# Mutating a nanobody against an HTH-type transcriptional regulator

The target is an HTH-type transcriptional regulator from Planctomycetota.

Target sequence: MSTETTSSVQSEPADASGSALSRSREAFISHWGEMGTSWGVPRSLAEIHALLFIEGRPLCTDEIMERRGVSRGNVSTTLRQLSEWGIVTRVRIRGDRKDYFEAEQDVWNLLSLIVRARKRRELEPLLAALEDARALASDAEDAPKEDRKETKAHLDRLKSMHDALRRLDRLSDRFIGRGGKGLDVAVRLLTPLL

Starting nanobody, numbered sequentially rather than by an antibody scheme: EVQLVESGGGVVQPGGSLRLSCAASGFTFSSNNMYWYRQAAGIERELIARINTGGETWYVDSVKGRFTISRDNSENTMYLQMNSLRAEDTGLYYCAKLEFNRGNPSGGPIWGQGTLVTVSS

In silico complex, binder last:
């Protein structure tokens, strides 16, 4: 039987399942890449991450370059970013000059890292902007009487949005801090009821 | 907390066999690729075998054909069957998983305590 450890060469006998497997992997990579751009990440970054995840084994830079048709500079920059996020790490093999990289296989931990990135980029600035808007409206104590009623309604709407987003922020902190385990546990407890 | 507990090490003659076990807890075992490393005296730990979540395996050339890694996800246990042992296989053998959270910005292995394998004639 062919060894499953041959990483750069398909040594398994060709069959319909093998061909279907290759198409399924490419579809995942393509769709994950498309989703990544809608989330504000470069398509190549999302595709390289998807490749590492779905292959389930370490890949070296040259394999990634060949599989995605991207430059060494792009791969190097992407791997540095993915490693900084904590969703990819290096695997060293003694005596091999190549550096190999492997993606996190725990989907809940992966989701928590994505939530952290979105929170920092989008939610935190929005909360700050709401605080600024509330402060400006609160300085309207010199407003005419009819404006005071409108100002209170405005402040109530800002508070309502701010409170909802702050609850989302606290929920995301718990999700991130537990590596997704809290949400995973909640899903498992609720799934039999659905 | 993550715990990895290796066992099964011992003293054997060249050509002998040993089976190592790694009992895992504190994480979702079935969602993690698992690794065996070994460390000879005066040398850095080296990766020797990996088994991914789907049971696919990889081996360093020096142990291919002699060592077999396996996992039992229902028992949260990984194994290393070592056959045709040689003097150069002597060392501490560590079970490991990779850490991916941001508390370890470089990532890398989380280790068990190790189990000693001595191959001597």
């Amino acid at each position: 039987m062919s060894t499953e450890t041959t990483s750069s060469v398909q040594s398994e006998p060709a069959d319909a399942s093998g061909s279907a497997l290759s198409r399924s992997r490419e579809a995942f990579i393509s769709h994950w890449g498309e989703m990544g751009t809608s989330w504000g990440v470069p398509r190549s970054l999302a595709e390289i991450h998807a490749l590492l995840f779905i292959e389930g084994r370490p890949l070296c830079t040259d394999e990634i370059m060949e599989r995605r048709g991207v430059s060494r500079g792009n791969v190097s920059t992407t791997l540095r970013q993915l490693s900084e996020w904590g969703i990819v790490t290096r695997v060293r093999i003694r005596g091999d000059r190549k550096d190999y990289f492997e993606a996190e296989q725990d989907v809940w931990n992966l989701l928590s890292l994505i939530v952290r990135a979105r929170k920092r980029r989008e939610l935190e600035p929005l909360l700050a902007a709401l605080e600024d808007a509330r402060a400006l409206a609160s300085d309207a104590e010199d407003a005419p009487k009819e404006d005071r009623k409108e100002t209170k309604a405005h402040l109530d709407r800002l508070k309502s949005m701010h409170d909802a987003l702050r609850r989302l922020d606290r929920l995301s902190d718990r999700f991130i801090g537990r590596g997704g385990k809290g949400l995973d546990v909640a899903v498992r407890l609720l799934t039999p009821l659905l | 907390e993550v715990q990895l507990v290796e066992s099964g090490g011992g003293v054997v003659q060249p050509g002998g066999s040993l089976r190592l076990s790694c009992a895992a807890s504190g994480f979702t075992f079935s969602s993690n690729n698992m690794y065996w490393y070994r460390q000879a005296a005066g040398i850095e730990r080296e990766l020797i075998a990996r088994i991914n979540t789907g049971g696919e395996t990889w081996y360093v050339d020096s142990v291919k054909g002699r060592f077999t890694i396996s996992r039992d996800n229902s028992e949260n246990t990984m194994y290393l069957q070592m056959n045709s042992l040689r003097a150069e296989d002597t060392g501490l053998y560590y079970c490991a998983k990779l850490e991916f959270n941001r508390g370890n910005p470089s990532g890398g292995p989380i280790w068990g305590q190790g189990t000693l394998v001595t191959v001597s004639s």

All structures and binding outcomes here are computed predictions, and none comes from an experiment.

## Design 1: N52E

Problem: The binder's Asn52, in CDR2, hydrogen-bonds to the backbone of target Gly56. What does N52E do?

Solution: The design is predicted to bind far worse, and it has no reliable bound arrangement. Glutamate's side chain cannot donate a hydrogen bond as asparagine's can, which may break the link to the target backbone. Asn52 stays.

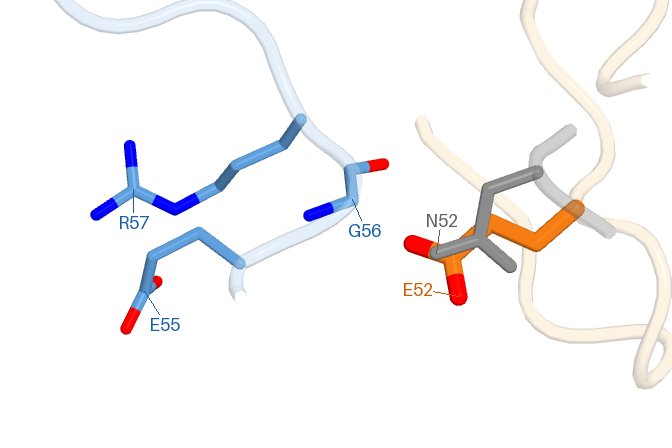
N52E beside target Glu55, Gly56 and Arg57, with the old side chain gray, the new one orange and target residues blue. The close-ups each come from a single predicted structure, whose polar contacts are dashed; a bond that most other predictions lack is treated as absent in the text.

## Design 2: F27W

Problem: Binder Phe27, in CDR1, makes no consistent contact with the target. What happens when F27W enlarges its ring?

Solution: Predicted binding is much worse, and the nanobody's placement becomes uncertain. The contacts do not explain this, though tryptophan might disturb the shape of CDR1. The mutation is dropped.

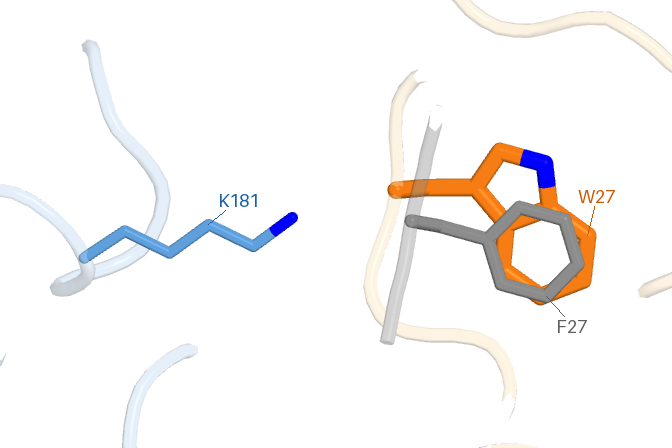
F27W, shown with target Lys181.

## Design 3: F100A

Problem: In CDR3, the binder's Phe100 lies against target Ile87, Val88, Thr89, Ala103 and Glu104. How does F100A fare?

Solution: This design is predicted to bind far worse than the start. No clear binding mode emerges, probably because a methyl group leaves most of that patch uncovered. Phe100 is kept.

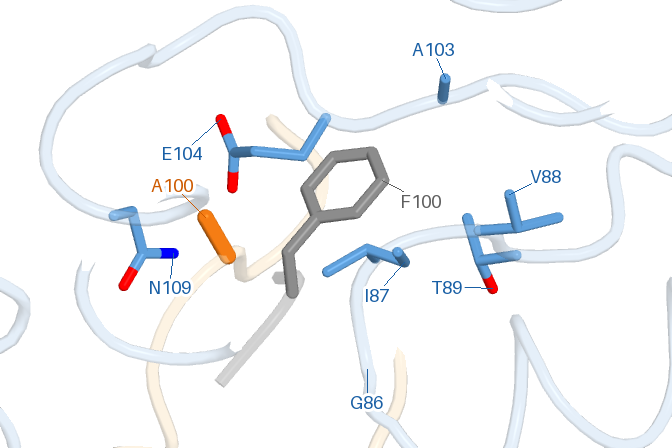
F100A laid onto the earlier pose, near target Ile87, Val88, Thr89, Ala103 and Glu104.

## Design 4: F100R

Problem: F100R replaces the same binder ring with a long, positive side chain. What follows on a patch that includes both target Val88 and Glu104?

Solution: The nanobody is predicted to bind much worse and cannot be placed with confidence. A flexible, charged side chain is likely a poor substitute for a flat, nonpolar ring, even with an acid nearby. The start remains the best design so far.

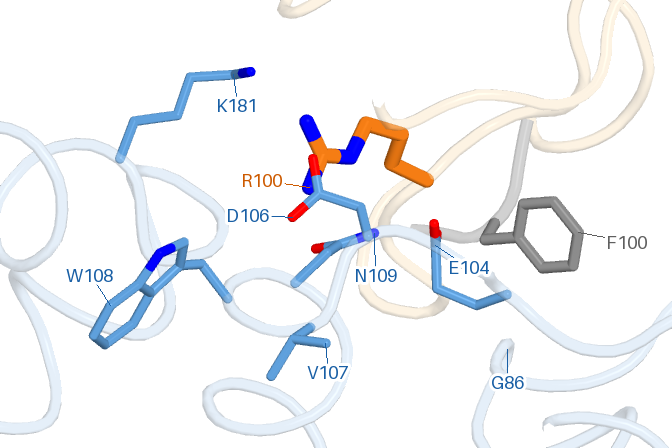
F100R laid onto the earlier pose, with target residues including Glu104, Asp106 and Trp108.

## Design 5: F100H

Problem: F100H keeps an aromatic ring where binder Phe100 meets the target strands at Val88 and Ala103. How does histidine compare?

Solution: It is predicted to bind far worse, with no well-defined complex. Histidine is smaller and more polar than phenylalanine, so aromatic character alone seems insufficient. The mutation is set aside.

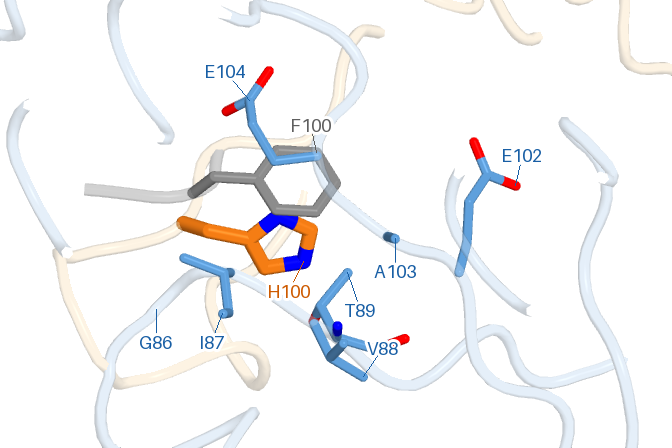
F100H laid onto the earlier pose, near target Val88, Thr89, Ala103 and Glu104.

## Design 6: N33Q

Problem: The binder's Asn33, in CDR1, rests against target Glu102 and hydrogen-bonds to it. What is the effect of lengthening it by one carbon with N33Q?

Solution: Predicted binding falls sharply, and the orientation on the target is unresolved. The amide group is the same, which suggests that reach matters and that glutamine overshoots. Asn33 is retained.

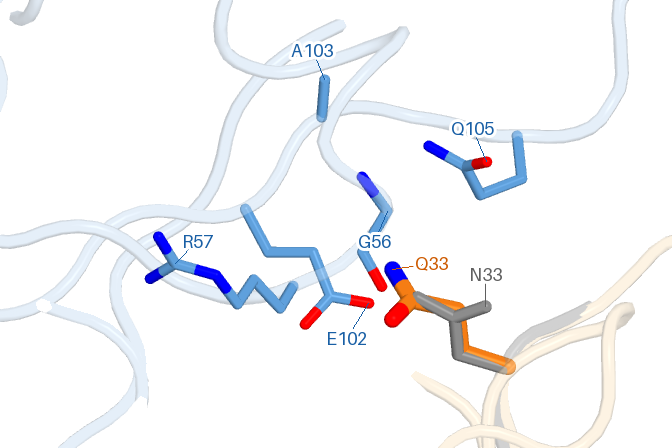
N33Q laid onto the earlier pose, near target Gly56, Glu102 and Gln105.

## Design 7: F100L

Problem: F100L offers a branched, nonpolar side chain to the patch under binder Phe100, including target Ile87, Val88 and Ala103. What is the result?

Solution: The leucine variant is predicted to bind far worse than the start, and it yields no dependable pose. Together, the substitutions here suggest that the patch needs size, flatness and hydrophobicity at once. Phenylalanine stays.

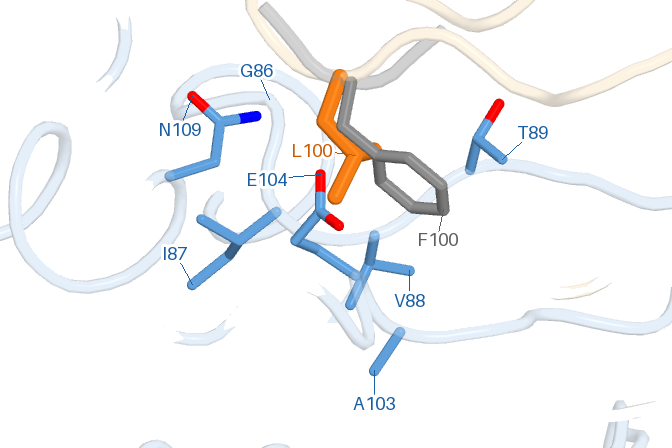
F100L laid onto the earlier pose, near target Ile87, Val88, Thr89 and Ala103.

## Design 8: N101R

Problem: Binder Asn101, in CDR3, only grazes target Asn109. What does N101R change?

Solution: The design is predicted to bind better and becomes the best design so far. Arg101 itself just brushes target Ser83 and Gly86. Elsewhere, binder Arg50 gains a salt bridge with target Glu102, binder Leu98 reaches target Val91, and binder Arg102 settles against target Trp85. The benefit therefore looks indirect, perhaps from a shift in how the nanobody sits. N101R is carried forward.

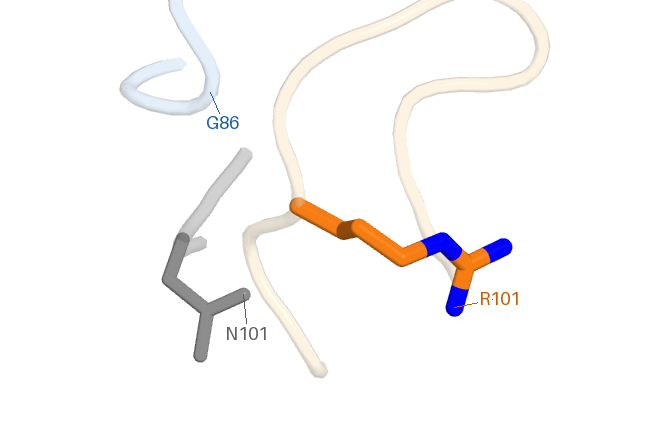
N101R, shown with target Gly86.

## Design 9: L98I

Problem: The binder's Leu98, in CDR3, now touches target Thr89, Val91 and Glu102. What happens when L98I swaps it for its isomer?

Solution: The variant is predicted to bind much worse than the best design so far, and its position on the target is unclear. Isoleucine branches closer to the backbone, which may spoil the fit against these strand residues. Leu98 remains.

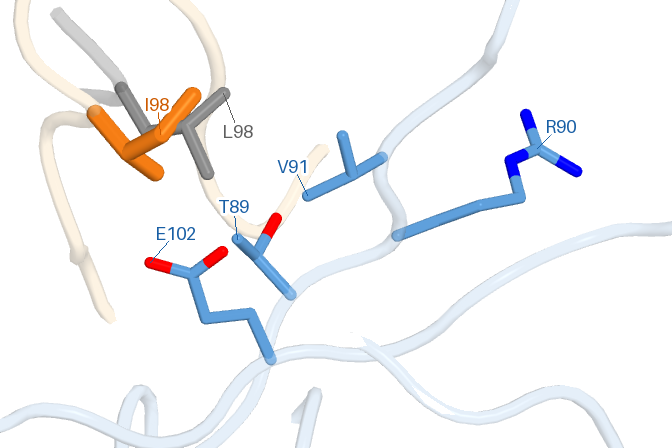
L98I beside target Thr89, Arg90, Val91 and Glu102.

## Design 10: S106F

Problem: Binder Ser106, in CDR3, sits against Ser83 in a target helix. How does the interface respond to S106F?

Solution: Binding is predicted to be far worse, with no trustworthy model of the complex. A phenyl ring may be too bulky for the space between loop and helix. The mutation is not kept.

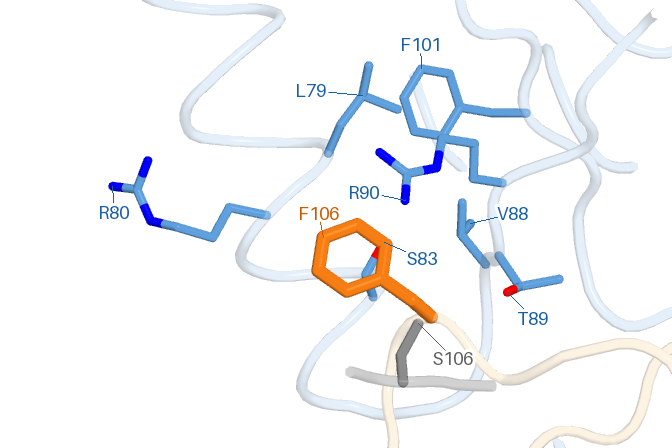
S106F laid onto the earlier pose, with target residues including Arg80, Ser83 and Val88.

## Design 11: T53A

Problem: In CDR2, the binder's Thr53 leans on target Gln105. What comes of removing its hydroxyl and methyl groups with T53A?

Solution: The trimmed design is predicted to bind far worse, and no convincing bound geometry appears. Losing the contact with target Gln105 could contribute, as could a change in the shape of CDR2. Thr53 stays.

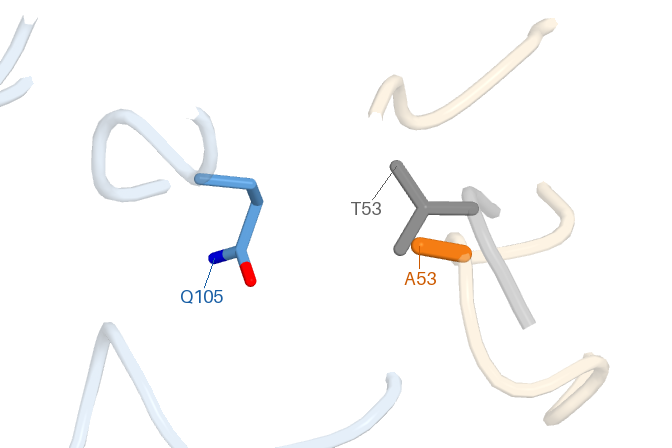
T53A beside target Gln105.

## Design 12: F100H

Problem: With N101R in place, binder Phe100 touches target Glu102 as well as Ile87, Val88, Thr89, Ala103 and Glu104. How does F100H behave in this setting?

Solution: Once more it is predicted to bind far worse, leaving the pose uncertain. The preference for a large, nonpolar ring appears to hold with either neighbor at binder position 101. Phe100 is retained.

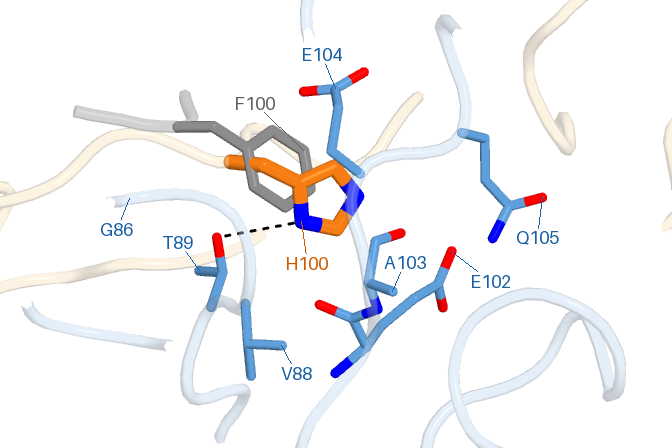
F100H near target Val88, Thr89, Glu102, Ala103 and Glu104.

## Design 13: R50E

Problem: The binder's Arg50, in CDR2, hydrogen-bonds to the backbone of target Gly56, touches target Pro58 and forms a salt bridge with target Glu102. What does reversing its charge with R50E do?

Solution: The design is predicted to bind much worse and finds no reliable placement. A likely cause is repulsion between the new carboxylate and target Glu102. The mutation is discarded.

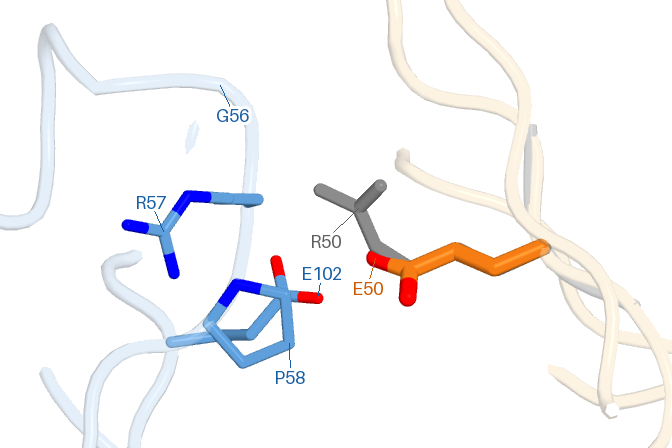
R50E laid onto the earlier pose, near target Gly56, Arg57, Pro58 and Glu102.

## Design 14: R50Y

Problem: R50Y puts a neutral aromatic side chain where binder Arg50 meets target Gly56, Pro58 and Glu102. How does this exchange turn out?

Solution: The tyrosine version is predicted to bind better. Tyr50 gives up arginine's hydrogen bond and salt bridge but lies against target Arg57 and Pro58. Binder Asn33 also gains a hydrogen bond to the backbone of target Gly56 and packing against target Glu102. A ring seems to suit this target loop, so a positive charge is apparently unnecessary here. R50Y joins N101R in the best design so far.

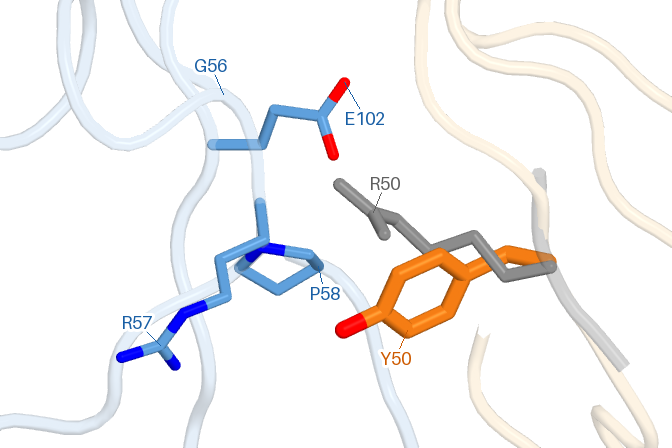
R50Y beside target Gly56, Arg57, Pro58 and Glu102.

## Design 15: E56R

Problem: Binder Glu56, in CDR2, makes only glancing contact with target Glu55. What happens when E56R makes it positive?

Solution: Predicted binding is about the same. The new arginine rests against target Arg57, and binder Glu46 gains a salt bridge with target Arg94. However, the added charge lies close to the like charges of target Arg25 and Arg57, which may cancel those gains. E56R is not carried forward.

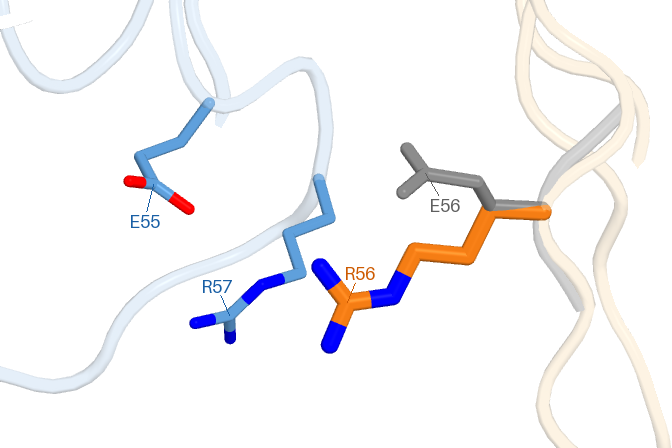
E56R beside target Glu55 and Arg57.

## Design 16: Y35K

Problem: The binder's Tyr35, in CDR1, hydrogen-bonds to target Glu102. What is the effect of Y35K?

Solution: With lysine, the nanobody is predicted to bind better. Lys35 forms a salt bridge with target Glu102 and also touches target Val91. It plausibly supplies the charged partner that this glutamate lost with R50Y, while its carbon chain suits the valine. The best design so far now carries Y35K as well.

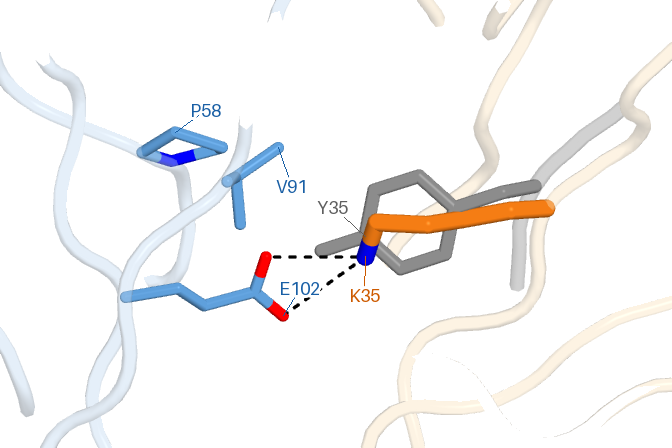
Y35K beside target Pro58, Val91 and Glu102.

## Design 17: L98H

Problem: Binder Leu98 lies against target Thr89, Val91 and Glu102. How does a polar ring, introduced by L98H, fare there?

Solution: This design is predicted to bind worse. His98 keeps the contacts with target Thr89 and Val91 but not with Glu102. Binder Asn33 loses its hydrogen bond to target Gly56 and its packing against target Glu102, and binder Lys35 no longer touches target Val91. Histidine probably unsettles these closely fitted neighbors, and Leu98 is kept.

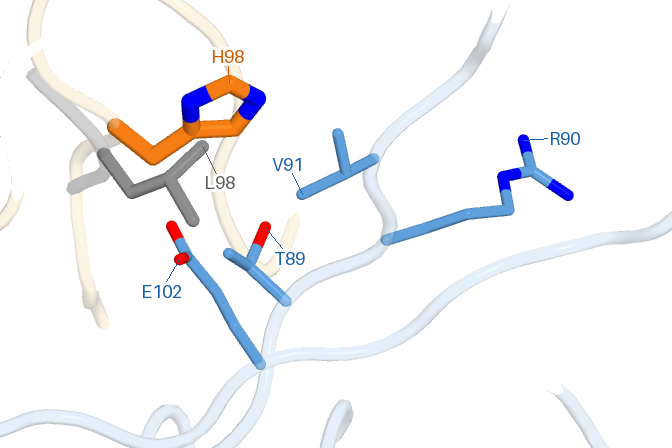
L98H beside target Thr89, Arg90, Val91 and Glu102.

## Design 18: G107R

Problem: The backbone of binder Gly107, in CDR3, hydrogen-bonds to target Thr89. What does adding a long side chain with G107R do?

Solution: The variant is predicted to bind about as well as the best design so far. Arg107 loses the hydrogen bond and only skims target Thr89, while binder Phe100 gains a contact with target Gly86. These changes may offset each other. Gly107 stays.

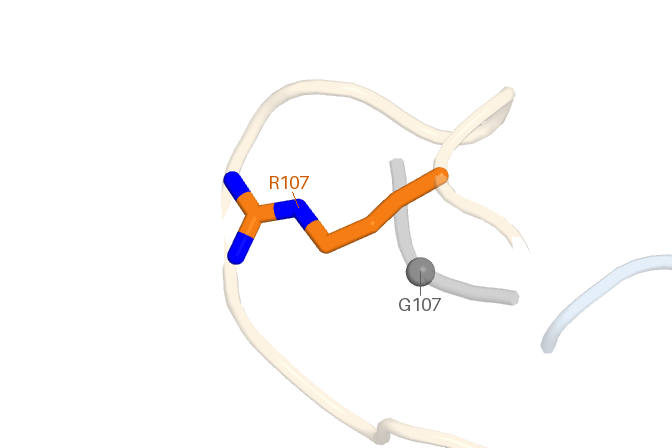
G107R, with the old binder laid onto the new pose and no target residue close enough to be drawn.

## What this target wants from a binder

The best design overall is design 16, which combines Y35K, R50Y and N101R. It is predicted to bind far better than the start, and its interface is modelled with confidence.

Final sequence: EVQLVESGGGVVQPGGSLRLSCAASGFTFSSNNMKWYRQAAGIERELIAYINTGGETWYVDSVKGRFTISRDNSENTMYLQMNSLRAEDTGLYYCAKLEFRRGNPSGGPIWGQGTLVTVSS

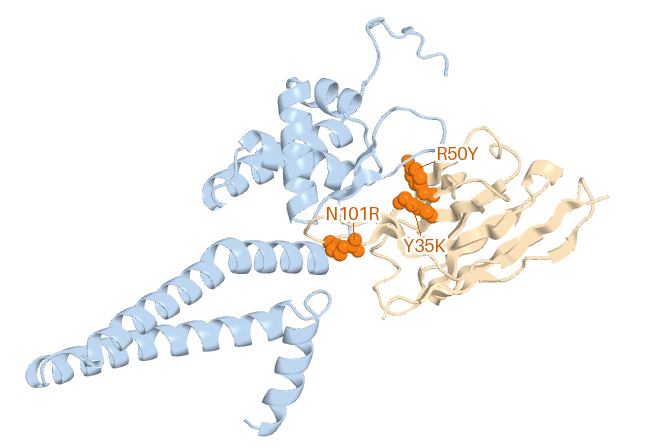
The final complex, with the target pale blue, the binder pale orange and the side chains from Y35K, R50Y and N101R as orange spheres.

The predictions favor closely fitted, nonpolar CDR3 side chains on the target's strands. Binder Phe100 covers target Ile87 to Thr89 and Glu102 to Glu104, and alanine, arginine, histidine and leucine all fall far short there. Binder Leu98 covers target Thr89, Val91 and Glu102, and is preferred to isoleucine or histidine.

Around target Glu102, they favor a short amide at binder position 33 and a positive lysine at 35. In CDR2, the preferred set is Tyr50 against target Arg57 and Pro58, Asn52 bonded to the backbone of target Gly56, and Thr53 against target Gln105. Arginine is favored at binder position 101, apparently for its effect on other contacts.

The predictions argue against glutamate at binder positions 50 and 52, bulkier side chains at 27, 33 and 106, and trimming position 53 to alanine. Binder positions 56 and 107 accept arginine, but with no predicted gain in binding.